Mutational analysis of a minibinder against a PTS EIIA type-4 domain-containing protein

The target was a PTS EIIA type-4 domain-containing protein from Erysipelotrichales.

Target sequence: MKILLLSHGMFARELVNSCMFIVQNAIEIEAICLDEEGIDKFSKKLNSYLNKNKDSSILFFCDLKHGSPYNQLLINLLTNEVKDYRIISGMNLPMLLQAITMREVTKDLNEIAIKVNEAGIEGVCLDEQEE

Starting binder sequence: MSEEDEKEKEEILEQIKNGEDAEKVRRKIQRFLNKLDKKYGPQPAVDVSELIYALREAKKAEKQ

The predicted pose of the binder on its target:
Amino acid sequence: MKILLLSHGMFARELVNSCMFIVQNAIEIEAICLDEEGIDKFSKKLNSYLNKNKDSSILFFCDLKHGSPYNQLLINLLTNEVKDYRIISGMNLPMLLQAITMREVTKDLNEIAIKVNEAGIEGVCLDEQEE
Amino acid sequence: MSEEDEKEKEEILEQIKNGEDAEKVRRKIQRFLNKLDKKYGPQPAVDVSELIYALREAKKAEKQ
Repeated sequence: MKILLLSHGMFARELVNSCMFIVQNAIEIEAICLDEEGIDKFSKKLNSYLNKNKDSSILFFCDLKHGSPYNQLLINLLTNEVKDYRIISGMNLPMLLQAITMREVTKDLNEIAIKVNEAGIEGVCLDEQEE
Repeated sequence: MSEEDEKEKEEILEQIKNGEDAEKVRRKIQRFLNKLDKKYGPQPAVDVSELIYALREAKKAEKQ
């Protein structure tokens, strides 16, 4: 299973960097960032990735549901025959860490996506105040 | 999005419902996204996924 992160600006790249700081053997994790080069270059990078990895199971992470990276992913998937994929939005570090752990345990991408989504939700916590 | 942009979105949605060629409609959606990106810059939340999901469903119906 492969992992691709998509974001406005460098968030996806820096999230991968933070993850690799924690998990030193994290492989098959890539980021494509929508930056100053614009949506056309973002789309070309994305299509290259999709075509290269079409026979793999892929877990996609997007920073924002309905954001430009998310929308571009959806439209590019219509023309690329990616065998097996799932998409999670609102990405955070707990999600990425869980995805790495889960892909060593199971090949069931749907099970992985469910557990990753749960980890992301549980990783967002407002600490209780004393009294 | 402007009134003009919303009308273009609705036009594309109608073309999907009328059974226009899937690849031609996909290209129209891509041009629409590129136009929005040039006009407003990268979008944090513009719900054009309605168009993409509608096209996906139309493609499934054609395979039946």

All structures and effects described here were computed predictions, and none was confirmed by experiment.

The first mutation, P to E at position 44 in the loop between binder helices 2 and 3, was predicted to stabilize the complex. Both residues only grazed target K65, H66 and G67, but the surrounding hydrogen bonds shifted. Binder A45 and N34 gained bonds to target H66 and D40, respectively, while binder Q43 and V46 lost theirs to target S68 and N71. The gain may therefore have come from loop rearrangement. This mutant became the parent sequence.

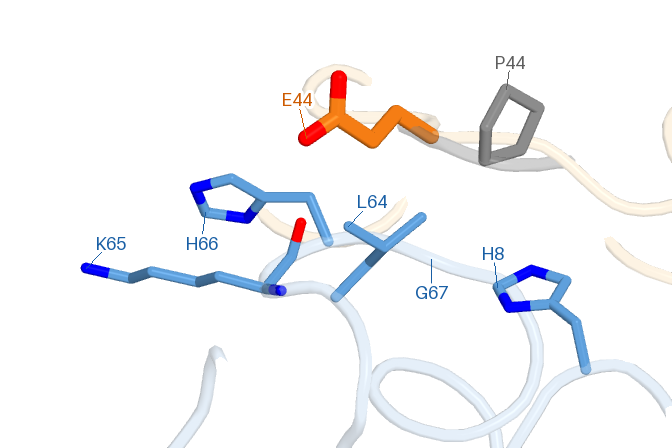
P to E at binder position 44, with the old side chain in gray, the new one in orange and target H8, L64, K65, H66 and G67 in blue. Each close-up shows one of several predicted models, with close polar atoms joined by dashes; only those that persist from model to model count as bonds in the text.

Combining N to H at position 34 with L to R at position 55 gave a large predicted loss. In helix 2, binder N34 had rested on target I39 and hydrogen-bonded to D40, while L55 in helix 3 had only brushed target L78. The mutant could not be placed reliably on the target, and neither mutation could be singled out.

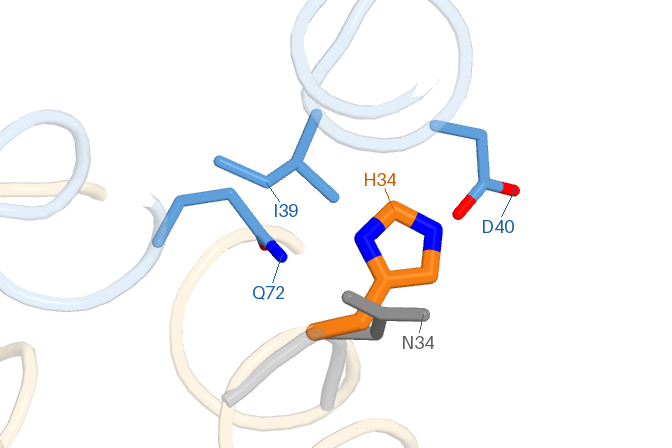
N to H at binder position 34, overlaid on the parent's pose, with target I39, D40 and Q72.

A mutant carrying R to Y at position 26 and A to N at position 45 was predicted to destabilize the complex. Binder R26 in helix 2 had lain against target L78 and T79, and the backbone of binder A45 had bonded to target H66 and N71. The mutant's position on the target was uncertain, leaving the cause unresolved.

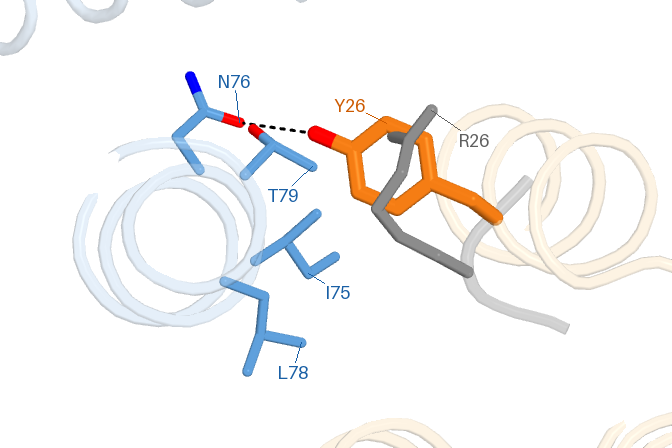
R to Y at binder position 26, with target I75, N76, L78 and T79.

V to L at position 48 in helix 3 produced a predicted loss. Both side chains sat against target N71. Binder V46 gained backbone hydrogen bonds to target H66 and N71, but binder Q30, N34 and P42 lost contacts with target I75, D40 and L34, respectively. The longer leucine may have shifted the binder at the expense of these more distant contacts.

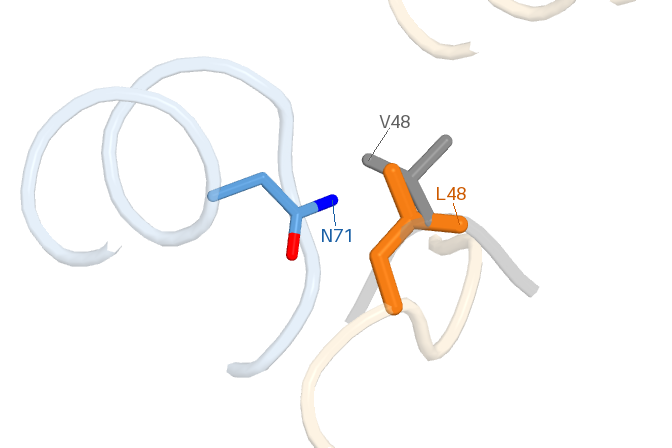
V to L at binder position 48, beside target N71.

Together, N to E at position 34 and V to F at position 48 were predicted to destabilize the complex. No dependable model of the bound mutant emerged. Glutamate could have been repelled by target D40, the asparagine's former partner, or phenylalanine could have crowded target N71, but these possibilities were not separated.

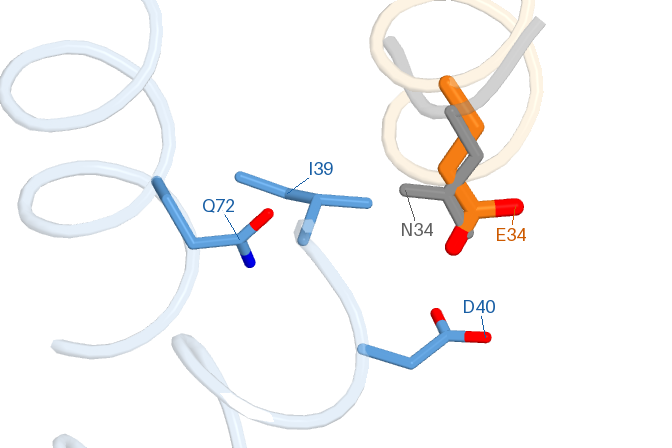
N to E at binder position 34, with target I39, D40 and Q72.

P to Y at position 42 in the loop yielded a predicted gain. Proline had contacted target H8 and L34, whereas tyrosine lay against H8 and L64, and binder I52 gained contact with target L78. The aromatic ring may have fitted this surface better, or removing proline may have freed the backbone. The mutation was carried forward.

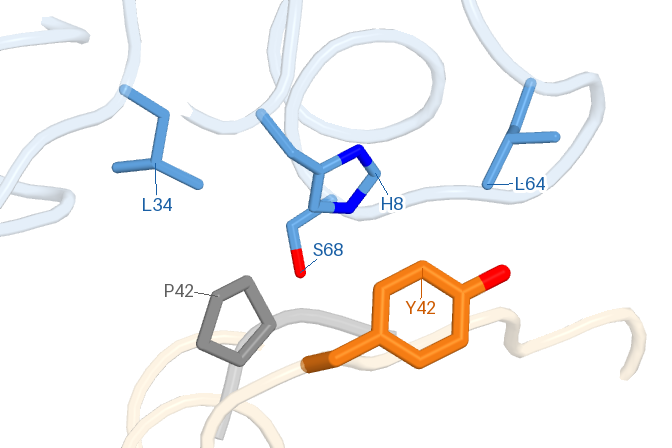
P to Y at binder position 42, among target H8, L34, L64 and S68.

L to K at position 33 in helix 2 was predicted to stabilize the complex greatly. Lysine preserved the leucine's packing against target S68, N71, Q72 and I75 and added hydrogen bonds to S68 and Q72. A long aliphatic chain ending in an amine probably suited this largely polar patch better than a purely hydrophobic group. The backbone of binder Y42 also gained bonds to target H8 and S68, although its packing on H8 and the contacts of binder N34 with target I39 and D40 disappeared. K33 was retained in the parent sequence.

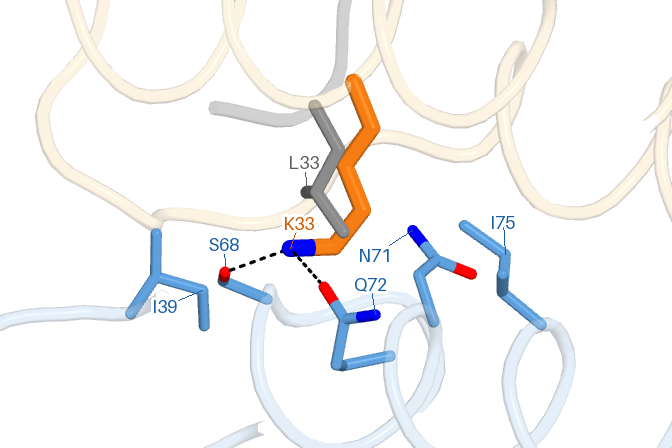
L to K at binder position 33, with target I39, S68, N71, Q72 and I75.

V to P at position 46, at the start of helix 3, caused a large predicted loss. Valine had packed against target H66, but proline scarcely reached it, and binder S49 also lost its packing there. Proline restricts the backbone and lacks an amide hydrogen, so it may have distorted the segment that held target H66.

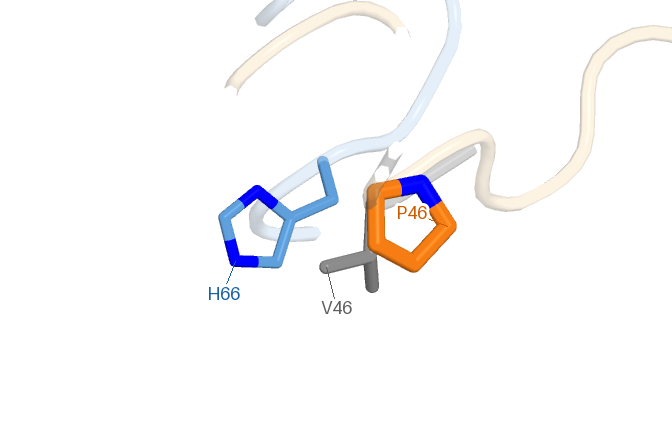
V to P at binder position 46, beside target H66.

R to Y at position 56 in helix 3 was predicted to destabilize the complex. Both residues lay against target L78, so the contacts did not explain the difference.

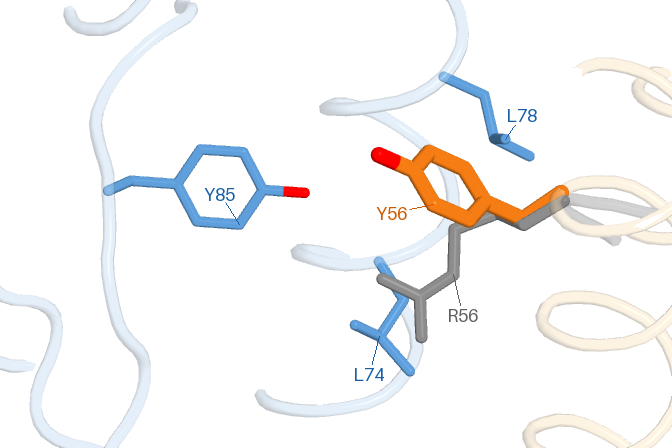
R to Y at binder position 56, with target L74, L78 and Y85.

R to M at position 26 left predicted stability essentially unchanged. Arginine had contacted target L78 and T79, and methionine contacted I75 and L78. A flexible aliphatic chain thus seemed sufficient on this mostly hydrophobic surface, with no need for a positive charge. The parent sequence kept R26.

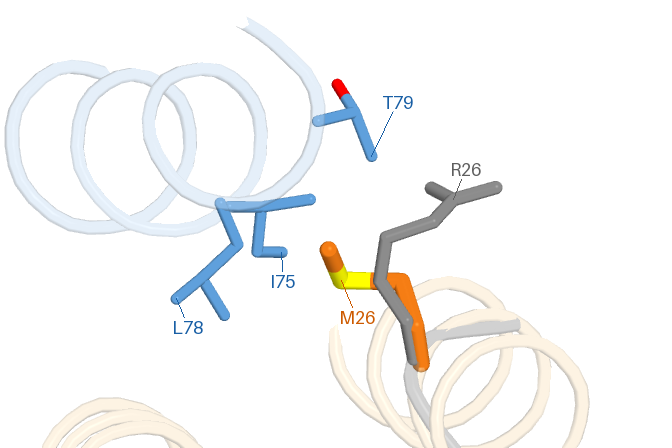
R to M at binder position 26, with target I75, L78 and T79.

For D to T at position 37 in helix 2, the predicted loss was large. Aspartate had hydrogen-bonded to target S68, whereas threonine made only marginal contact, and the backbone bond between binder Y42 and target S68 was also lost. The branched, neutral side chain apparently could not replace the carboxylate in this polar network.

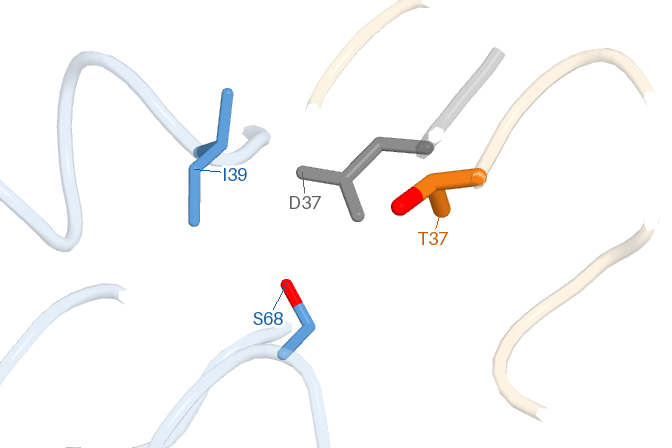
D to T at binder position 37, near target I39 and S68.

Tested alone, R to Y at position 26 was predicted to destabilize the complex. Tyrosine kept contact with target T79 but exchanged L78 for I75. Since arginine and methionine both reached target L78, the rigid ring's failure to do so offered a plausible explanation.

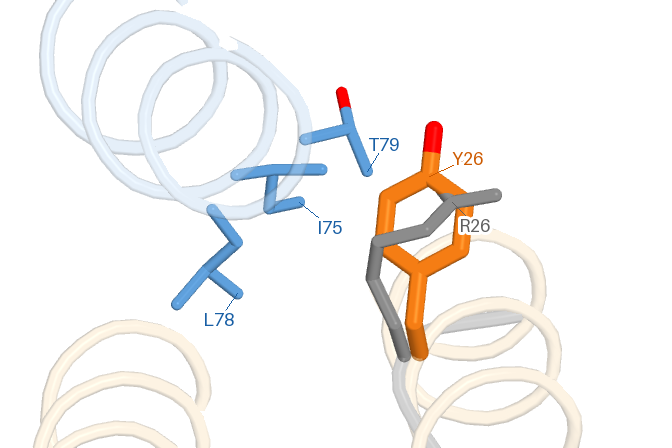
R to Y at binder position 26, with target I75, L78 and T79.

A to S at position 45 in the loop brought a predicted gain. Serine made the same backbone hydrogen bonds to target H66 and N71 as alanine, so no new contact accounted for the result. Its small polar side chain may have favored the loop's bound shape. This mutant became the parent sequence.

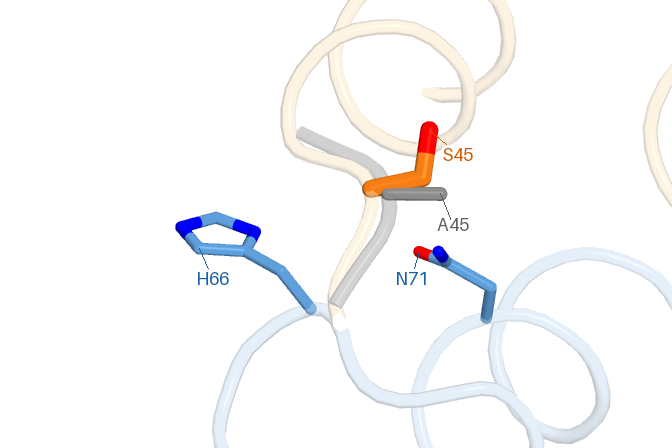
A to S at binder position 45, near target H66 and N71.

D to G at position 37 was predicted to destabilize the complex severely. The hydrogen bond to target S68 vanished, and glycine formed no consistent contact in its place. Glycine can also weaken a helix, but the similar result with threonine pointed to the missing bond as a shared cause.

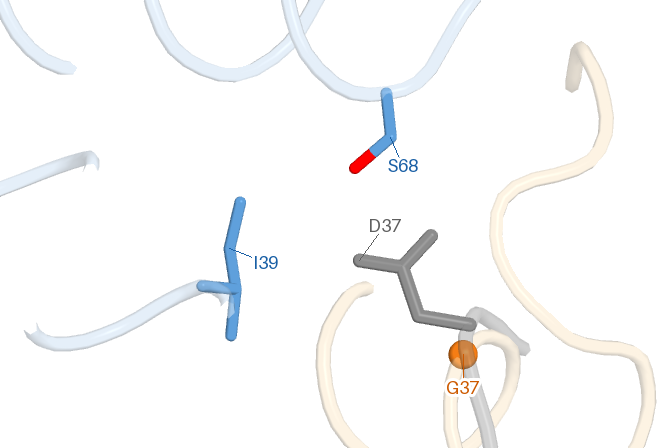
D to G at binder position 37, near target I39 and S68.

I to Y at position 52 in helix 3 resulted in a large predicted loss. Isoleucine had nestled among target N71, L74, I75 and L78, and the mutant had no well-defined bound position. Tyrosine was probably too bulky, or its hydroxyl too polar, for this mainly aliphatic face of the target helix.

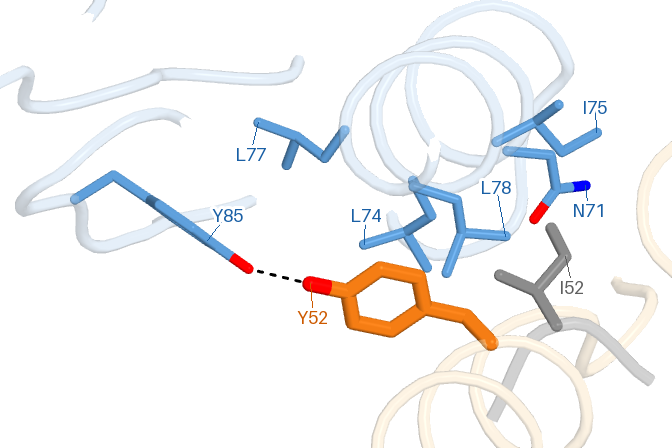
I to Y at binder position 52, with target N71, L74, I75, L77, L78 and Y85.

S to T at position 49 in helix 3 was predicted to be about neutral. Threonine preserved the hydrogen bonds to target H66 and N71 and the packing against H66, although binder E44 lost its packing against target L64. The shared hydroxyl appeared to be the useful feature, with room for an extra methyl group. The parent sequence kept S49.

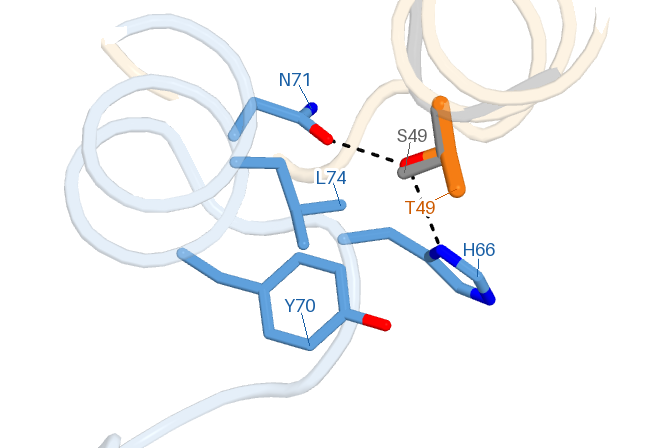
S to T at binder position 49, with target H66, Y70, N71 and L74.

K to W at position 33 was predicted to destabilize the complex strongly. Tryptophan still lay against target S68, N71 and Q72, but lacked the lysine's hydrogen bonds to S68 and Q72 and its contact with I75. Binder Y42 also lost its backbone bond to target H8. As the comparison with leucine had suggested, packing alone seemed a poor substitute for a well-placed amine.

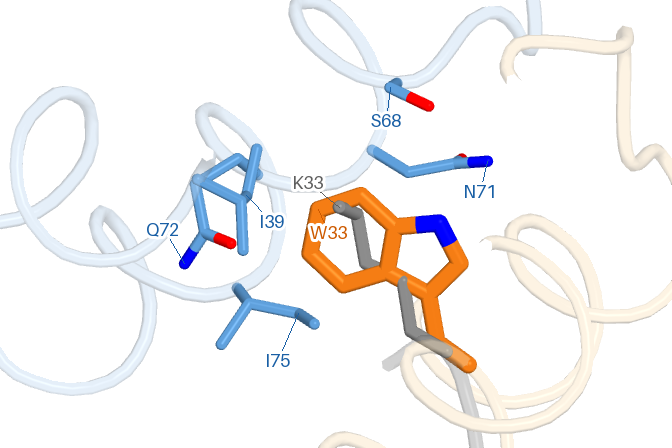
K to W at binder position 33, with target I39, S68, N71, Q72 and I75.

Pairing Q to G at position 43 with E to P at position 44 gave a predicted gain. Glycine, like glutamine, only skimmed target H66, G67 and S68, and it also approached H8. Proline packed against target L64 and H66, as glutamate did in the parent sequence. These similar contacts did not explain the gain, and neither mutation could be credited alone. Because removing this proline had earlier been favorable, its value probably depended on its neighbors, with glycine perhaps supplying the flexibility to accommodate it. Both mutations were kept.

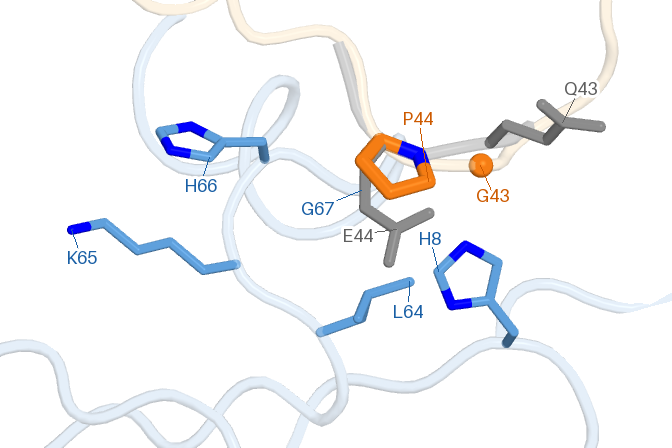
Q to G at binder position 43 and E to P at position 44, with target H8, L64, K65, H66 and G67.

This mutant was the best design overall, with a confidently modelled interface and a large predicted gain over the starting binder. Its net mutations were L to K at position 33, P to Y at position 42, Q to G at position 43 and A to S at position 45, while position 44 had returned to proline.

Final binder sequence: MSEEDEKEKEEILEQIKNGEDAEKVRRKIQRFKNKLDKKYGYGPSVDVSELIYALREAKKAEKQ

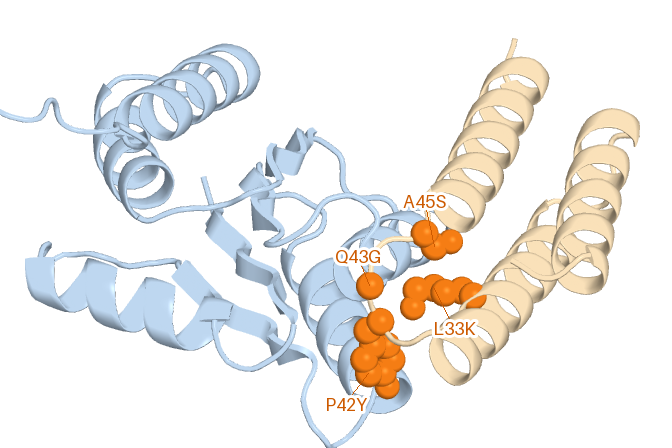
The whole final complex, with the target in pale blue, the binder in pale orange and side chains that differ from the start as orange spheres.

Overall, the predictions favored a binder that supplied hydrogen bonds around target H66, S68, N71 and Q72 and aliphatic packing along target L74, I75 and L78. On the binder, the polar region called for lysine at 33, aspartate at 37 and a small hydroxyl-bearing residue at 49, where serine and threonine were comparable. The preferred binder loop combined Y42, G43, P44 and S45 and used its backbone to bond with target H8, H66, S68 and N71. Packing was best served by valine at binder positions 46 and 48, isoleucine at 52, a flexible arginine or methionine at 26 and arginine at 56. The predictions argued most strongly against threonine or glycine at 37, proline at 46, tryptophan at 33 and tyrosine at 52, as well as the pairing of histidine at 34 with arginine at 55. Leucine at 48 and tyrosine at 26 or 56 were also disfavored, though less severely.